# Substitutions in a nanobody against a winged helix-turn-helix domain

The target is a winged helix-turn-helix domain-containing protein from Bacilli.

Target sequence: MTNSLIARVKSHLARYERLTASHQPTETIEIDGINVDKRARKVFVLEEEQFFTTKEFDLLVYLMEHPNQVLSKEQLFQQVWGMEIYGGDVATVVVHIKKIREKMKQTGSSPLYIETIWGSGYRFNQQK

Starting nanobody, numbered sequentially along the chain: DVQLQESGGGLVQAGGSLRLSCAASGSISSMYQSGWWRQAPGKEREFVARIFKDGGTYLADSVKGRFTISIDSAENTLALQMNRLKPEDTAVYYCFAEDDHEYWGQGTQVTVSS

Modelled complex:
């Protein structure tokens, strides 16, 4: 019973995703158990949806679009917040990285999804 | 504001061992992560090992099986036990810790002679 219900829900979700993707450009990103649907603005960590604010989502997506690349706090701030009128502080990037890390269910025995590169910035790790 | 002080570096022959320590002015075990990076002359800084708030550890592939990271909560120190050292391990080793802020030590030199 429970497995049959879960299967029906997953099938419905998959059909919905196919229909929306076929009518619009498809933008999904999957790296090592992190799955992002850019159109729906949804993030799944190990197949469980996690709520991301607008800026948390934008920051995560930018990092995931440049895997294994070191991005400075200044570059991340400019890319994600640079369209704002507000003349912001790169400390905002640090706060958002912390919030994203909390939602990624990171364990200490596995590689970090988002690595701090001392003196440089952040890198989203993609395993081979 | 947390201050980190490394100790235990020095000169050792290949195959030998060293134990690095990092004393912290704040609670090291409450950090999101703490650990070690190293920088050899002419190279970029390289991750060595980290320990998470949950006690889990992760080591770089180049040191896995040879190095061990641990926290002594009673002494409030982070330790890196380095065994079977190679000349390629020669570098300045930096203690780091991260919570809402990033903290670095001054570094300690490790030199492995062949």
């Amino acid at each position: 019973m429970t497995n049959s219900l879960i299967a029906r829900v997953k099938s419905h979700l998959a059909r919905y995703e196919r229909l929306t993707a076929s009518h619009q450009p498809t933008e999904t990103i999957e790296i090592d158990g992190i799955n992002v649907d850019k159109r729906a603005r949804k993030v799944f960590v190990l197949e469980e949806e996690q709520f991301f604010t607008t800026k948390e989502f934008d920051l995560l997506v930018y990092l995931m679009e440049h895997p294994n690349q070191v991005l400075s706090k200044e570059q991340l701030f400019q890319q994600v917040w640079g369209m704002e009128i507000y003349g912001g502080d790169v400390a905002t990037v640090v706060v958002h990285i912390k919030k994203i890390r909390e939602k990624m269910k990171q364990t200490g025995s596995s590689p970090l999804y988002i690595e701090t590169i001392w003196g440089s910035g952040y890198r989203f790790n993609q395993q081979k | 504001d947390v201050q980190l002080q490394e100790s235990g570096g020095g000169l050792v022959q290949a195959g030998g061992s060293l134990r690095l320590s990092c004393a912290a002015s704040g609670s090291i075990s409450s950090m999101y992560q703490s650990g070690w990076w190293r920088q050899a002359p002419g190279k970029e800084r390289e991750f060595v090992a980290r320990i998470f708030k949950d006690g889990g550890t992760y080591l770089a592939d180049s040191v896995k099986g040879r190095f061990t990271i641990s926290i002594d909560s009673a002494e409030n120190t982070l330790a890196l036990q380095m065994n079977r050292l190679k000349p390629e391990d020669t570098a300045v080793y930096y203690c780091f810790a991260e919570d809402d802020h990033e903290y670095w030590g001054q570094g300690t030199q490790v030199t492995v002679s062949s």

All structures and changes in binding described here are computed predictions, not measurements.

## Around the target's T116

What does Q33L do in the nanobody's CDR1, where the glutamine only grazes the target's R101, L112 and T116?

Predicted affinity falls, and the starting design remains the incumbent, the best so far. The variant cannot be placed reliably on the target, and the glutamine's faint contacts do not explain why.

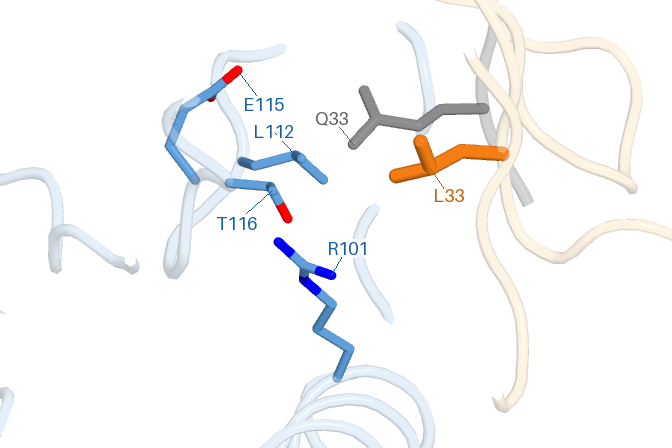
Q33L near the target's R101, L112 and T116, with the old side chain gray, the new one orange and target residues blue. In every panel, a dashed line is a polar contact in that particular model; the text follows the consensus of the predictions, so the two can differ.

In CDR3, E102 forms a salt bridge with the target's K73 and rests against T116 and W118. How does E102W compare?

The modelled interface improves, and this variant becomes the incumbent. The tryptophan lies against the target's K73, V94, T116, G119, G121 and Y122, and hydrogen bonds to Y122. Binder Q33 and E98 gain hydrogen bonds, while CDR2 loses some contacts. A broad ring covering this patch between helices and strands probably repays the lost salt bridge.

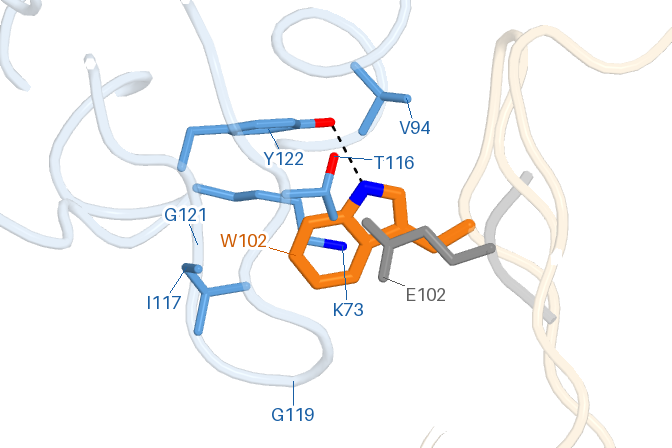
E102W among the target's K73, V94, T116 and Y122.

## CDR2 and the aromatic contacts

What follows from R50Q+Y58M in CDR2? The arginine meets the target's L112 and pairs with E115, while the tyrosine leans on P111.

Predicted affinity falls sharply, so neither substitution is kept. No dependable binding arrangement emerges. Giving up a salt bridge and a ring contact together may loosen CDR2 in this background, but their shares cannot be separated.

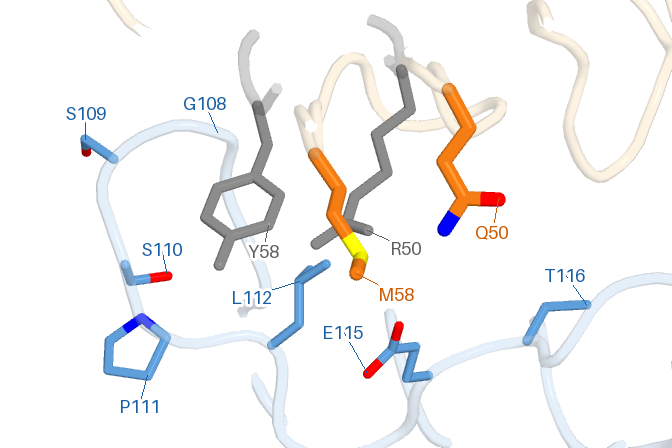
R50Q+Y58M beside the target's P111, L112 and E115.

Binder Y32, in CDR1, lies against the target's R101 and L112, and W102 covers the patch around V94 and Y122. What is expected of Y32E+W102D?

The pair is predicted to be severely damaging and is dropped. The model finds no convincing complex. Small, charged carboxylates probably cannot replace the surface these rings bury, even with the target's basic R101 and K73 nearby.

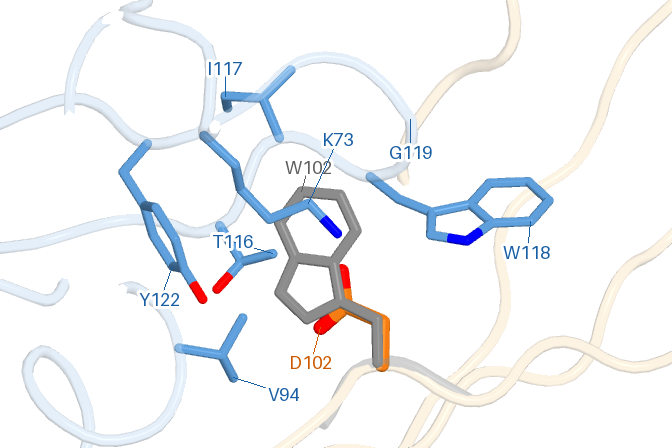
W102D, overlaid on the earlier pose, near the target's K73, V94 and Y122.

How does F52L+G56I fare in CDR2, where F52 rests on the target's G108 and L112, and G56 brushes G108 and S109?

The modelled interface deteriorates, and the incumbent stands. The leucine keeps L112 but loses G108, and the isoleucine merely skims the target's loop. Binder W37 and Y58 also lose contacts, though E98 gains one. A flat ring may suit this loop better than leucine, but replacing the flexible glycine could matter too.

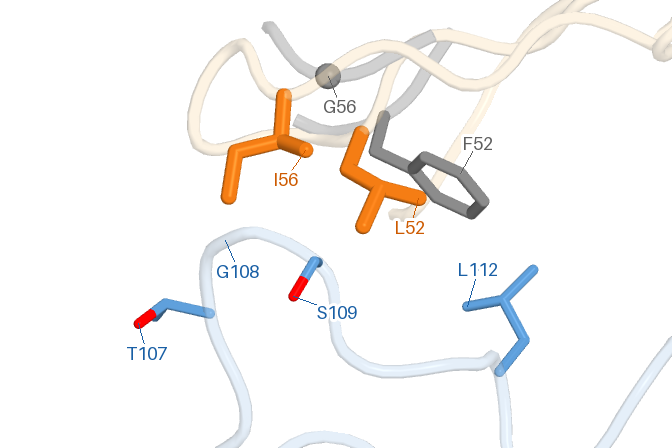
F52L+G56I alongside the target's T107, G108, S109 and L112.

F52V+Y58F changes both the ring on the target's G108 and L112 and the ring on P111. What is the result?

Predicted affinity drops steeply, and the variant is discarded. Its position on the target is uncertain. Binder residue 58 loses only a hydroxyl, so the much shorter valine at 52 is the likelier cause, although neither is tested alone.

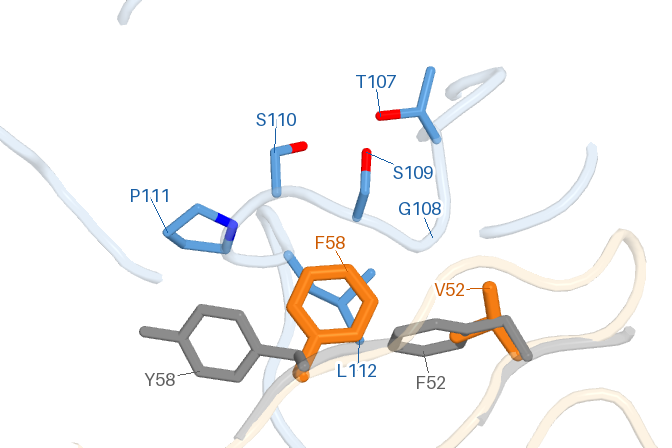
F52V+Y58F, overlaid on the earlier pose, near the target's G108, P111 and L112.

## CDR3 and its neighbours across the target's face

Binder E98 forms a salt bridge with the target's R101 and hydrogen bonds to T116 and Y122, while D100 lightly touches the helix from A91 to K98. What does E98T+D100V do in CDR3?

The modelled interface deteriorates badly, so both acids stay. No credible docking results. Threonine is uncharged and probably too short to maintain the glutamate's network, and the pair also removes negative charge facing a basic helix.

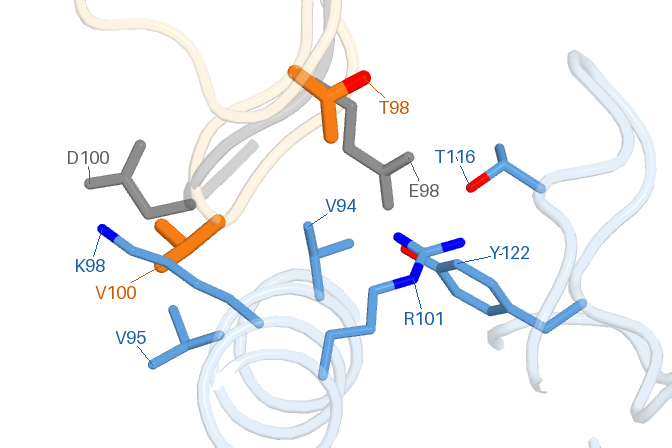
E98T+D100V, overlaid on the earlier pose, near the target's K98, R101 and Y122.

In the incumbent, Q33 hydrogen bonds to the target's T116 and Y58 sits against P111. Where does Q33L+Y58M lead?

Predicted affinity rises, and both substitutions are carried forward. The leucine has no lasting target contact, while the methionine settles against L112. Binder Y32 and R50 leave L112, Y32 gains hydrogen bonds to the target's Q106, and F52 reaches T107. A flexible, nonpolar methionine plausibly suits L112, but neither change can take sole credit. Both appeared in rejected variants, so context evidently matters.

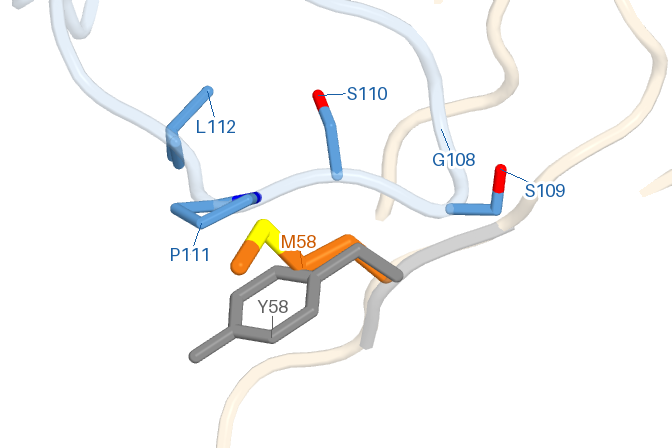
Y58M beside the target's P111 and L112.

What about Y32D+G56P, given that Y32 now lies on the target's R101 and hydrogen bonds to Q106, while G56 just reaches G108?

A large loss of affinity is predicted, leaving the incumbent in place. The complex is not modelled with any certainty. Aspartate lacks the ring that covers R101, and proline could distort the CDR2 turn; either might be responsible.

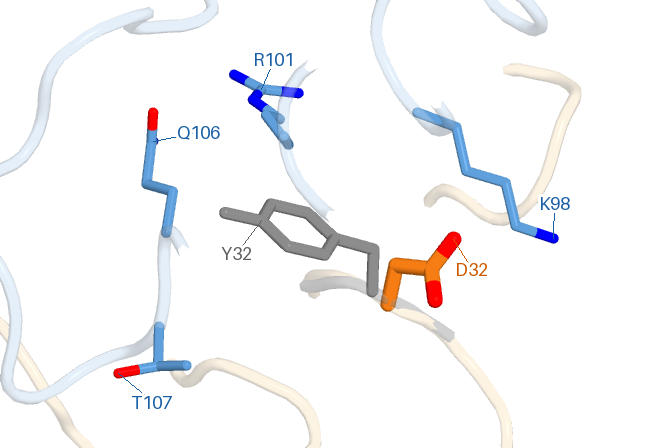
Y32D, overlaid on the earlier pose, near the target's R101 and Q106.

Y32F+R50Q removes the hydroxyl from the tyrosine at the target's R101 and Q106, and replaces the arginine paired with E115. How does the interface respond?

The combination is predicted to be advantageous and becomes the incumbent. The phenylalanine nestles against R101 and Q106, while the glutamine makes no persistent target contact. The ring appears to matter more than its hydrogen bonds, and the salt bridge is dispensable here, perhaps because exposed charges are already well solvated. Which substitution brings the gain is unresolved.

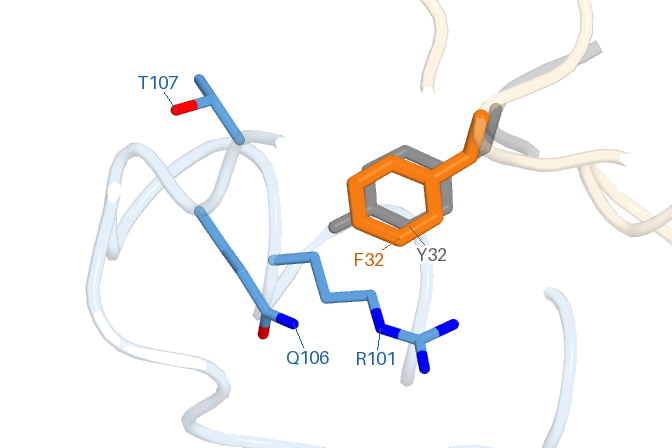
Y32F next to the target's R101, Q106 and T107.

Binder L33 scarcely meets the target's R101 and T116, whereas E98 bonds to R101, T116 and Y122. What comes of L33G+E98Y?

Predicted affinity falls a long way, and the pair is rejected. The nanobody has no well-defined placement. Tyrosine cannot supply the salt bridge and may crowd the site, while glycine may leave CDR1 too flexible.

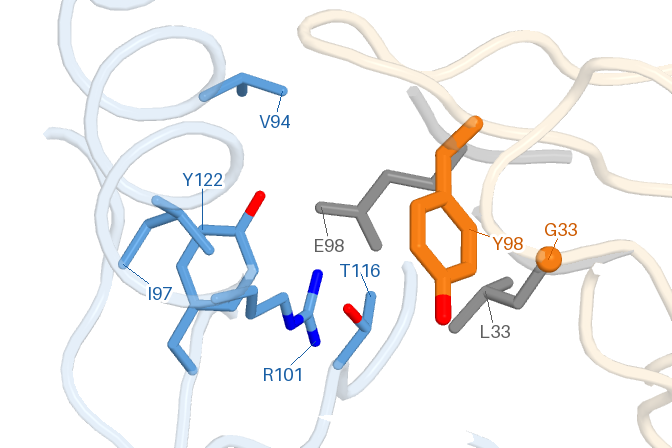
L33G+E98Y, overlaid on the earlier pose, near the target's R101, T116 and Y122.

M58 rests against the target's L112. What changes with M58I?

The modelled interface deteriorates, so methionine stays. Isoleucine still touches L112, but binder F52 no longer does. The stiffer, branched side chain may disturb the way these two CDR2 residues share the leucine.

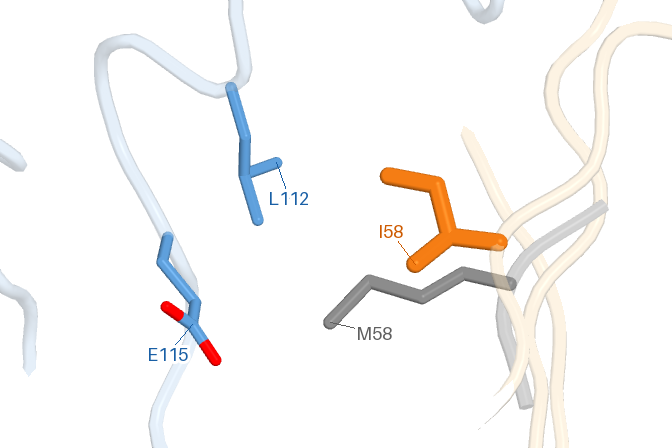
M58I beside the target's L112 and E115.

How does CDR3 take E98W+W102H? The glutamate pairs with the target's R101, the tryptophan spans K73, V94 and W118, and both hydrogen bond to Y122.

This variant is predicted to be highly damaging and is set aside. The model cannot settle on a bound arrangement. A bulky neutral ring at 98 forfeits the salt bridge, and histidine at 102 offers less surface, so both sites probably suffer.

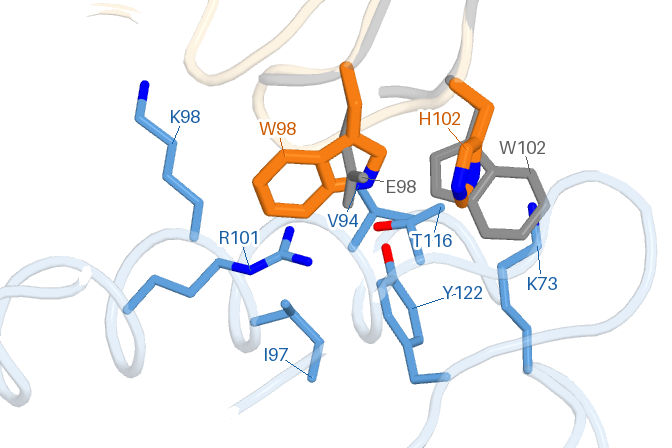
E98W+W102H, overlaid on the earlier pose, near the target's V94, R101 and Y122.

## The target's helix and the loop that follows it

Binder G56 is in marginal contact with the target's G108, as D100 is with A91, V94, V95 and K98. What is the effect of G56Y+D100Y?

Predicted affinity falls markedly, and the incumbent is unchanged. The tyrosines reach the target's K105 and V95 respectively, but the nanobody shifts. Despite some new contacts elsewhere, binder F32 leaves R101 and Q106, and W37 leaves I117. Bulk at the edges seems to displace more valuable interactions.

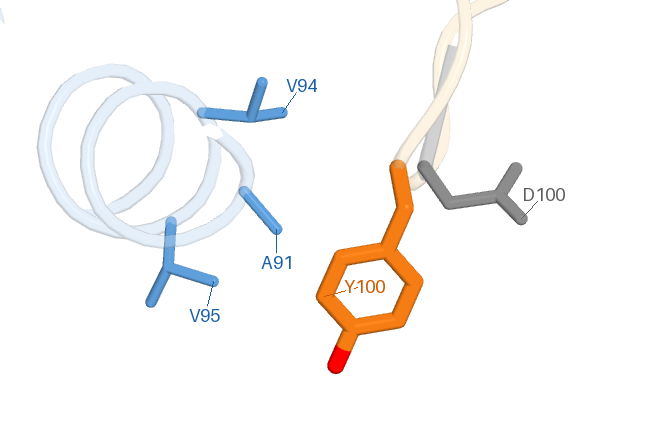
D100Y near the target's A91, V94 and V95, with the old binder overlaid on the new pose.

In CDR2, D54 hydrogen bonds to the target's T107 and to the backbone of G108 and S109. How does D54S fare?

The modelled interface deteriorates greatly, and aspartate is retained. Serine only brushes T107 and G108, and binder F32 loses its contact with Q106. A carboxylate can accept several hydrogen bonds from a loop at once, which a short hydroxyl probably cannot match.

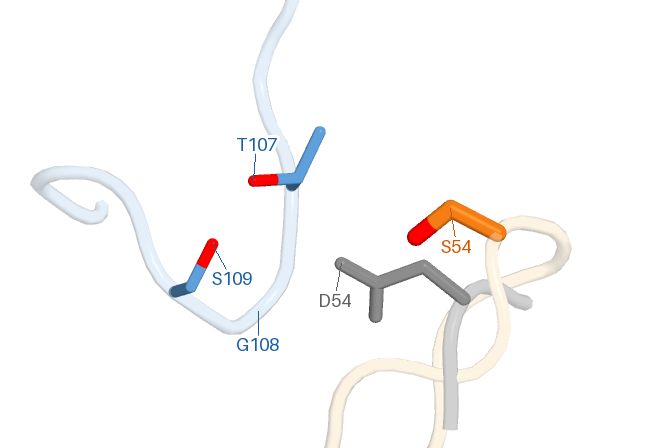
D54S at the target's T107, G108 and S109.

What happens with F32N, at the CDR1 ring that lies against the target's R101 and Q106?

The substitution is predicted to be very damaging and is not adopted. No trustworthy complex is obtained. This single change suggests that a small polar group cannot replace the ring's broad contact, consistent with the variants that placed acids here.

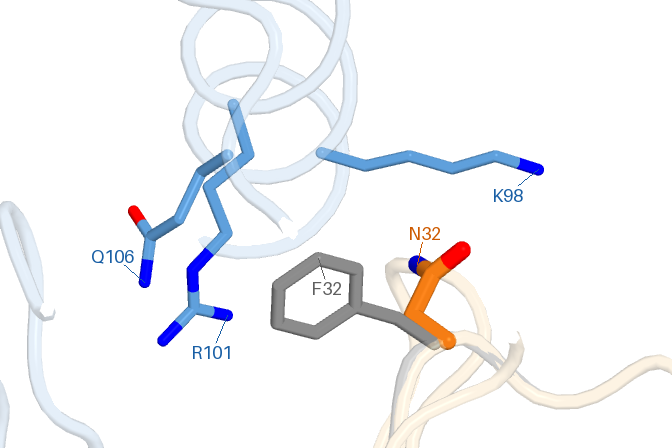
F32N, overlaid on the earlier pose, near the target's R101 and Q106.

F32W+D99R enlarges that same ring and reverses the charge of a CDR3 aspartate paired with the target's K98. What is the outcome?

Predicted affinity falls substantially, so the incumbent holds. Tryptophan still meets R101 and Q106, but the arginine only grazes V94 and K98, and binder F96 loses T116. Exchanging a salt bridge for like charges is the likelier cause, though the larger ring may contribute.

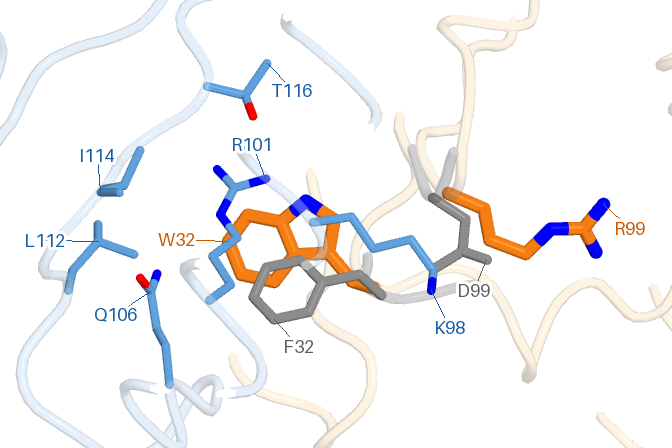
F32W+D99R near the target's K98, R101 and Q106.

Binder F32 covers the target's R101 and Q106, and W102 the patch that includes V94, W118 and Y122. What does F32N+W102D produce?

The modelled interface deteriorates severely, and the variant is abandoned. Its binding mode is left undetermined. F32N alone already causes a large predicted loss, so the further cost of W102D is unknown, although stripping away a second ring is unlikely to help.

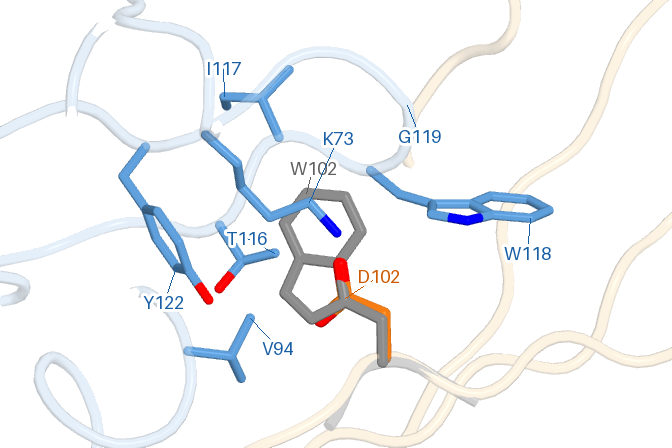
W102D, overlaid on the earlier pose, near the target's V94, W118 and Y122.

## What the target wants from a binder

The best design carries Y32F+Q33L+R50Q+Y58M+E102W. It is predicted to bind far better than the starting nanobody, with a confidently modelled interface.

Final sequence: DVQLQESGGGLVQAGGSLRLSCAASGSISSMFLSGWWRQAPGKEREFVAQIFKDGGTMLADSVKGRFTISIDSAENTLALQMNRLKPEDTAVYYCFAEDDHWYWGQGTQVTVSS

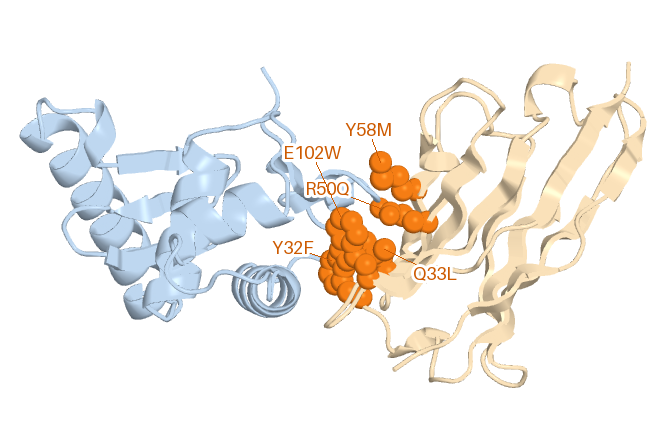
The final complex, with the target pale blue, the binder pale orange and side chains that differ from the start as orange spheres.

The predictions favor two aromatic anchors on the binder: tryptophan at 102, over the target's V94, T116 and Y122, and phenylalanine at 32, against R101 and Q106. Binder W37, R45, Y94, F96 and W104 surround the target's W118, although none of them is varied.

They also favor well-placed acids. Binder D54 holds the target's T107–S109 loop, E98 links R101, T116 and Y122, and D99 pairs with K98. The evidence is most direct for D54, since the other two change only in combinations. Near the target's L112, the preferred partners are phenylalanine at binder position 52 and flexible methionine at 58. Binder positions 33 and 50 need no steady target contact.

The predictions argue against small polar replacements for the anchoring rings, removing or reversing those acids, isoleucine at binder position 58, and adding bulk at 56 and 100 together.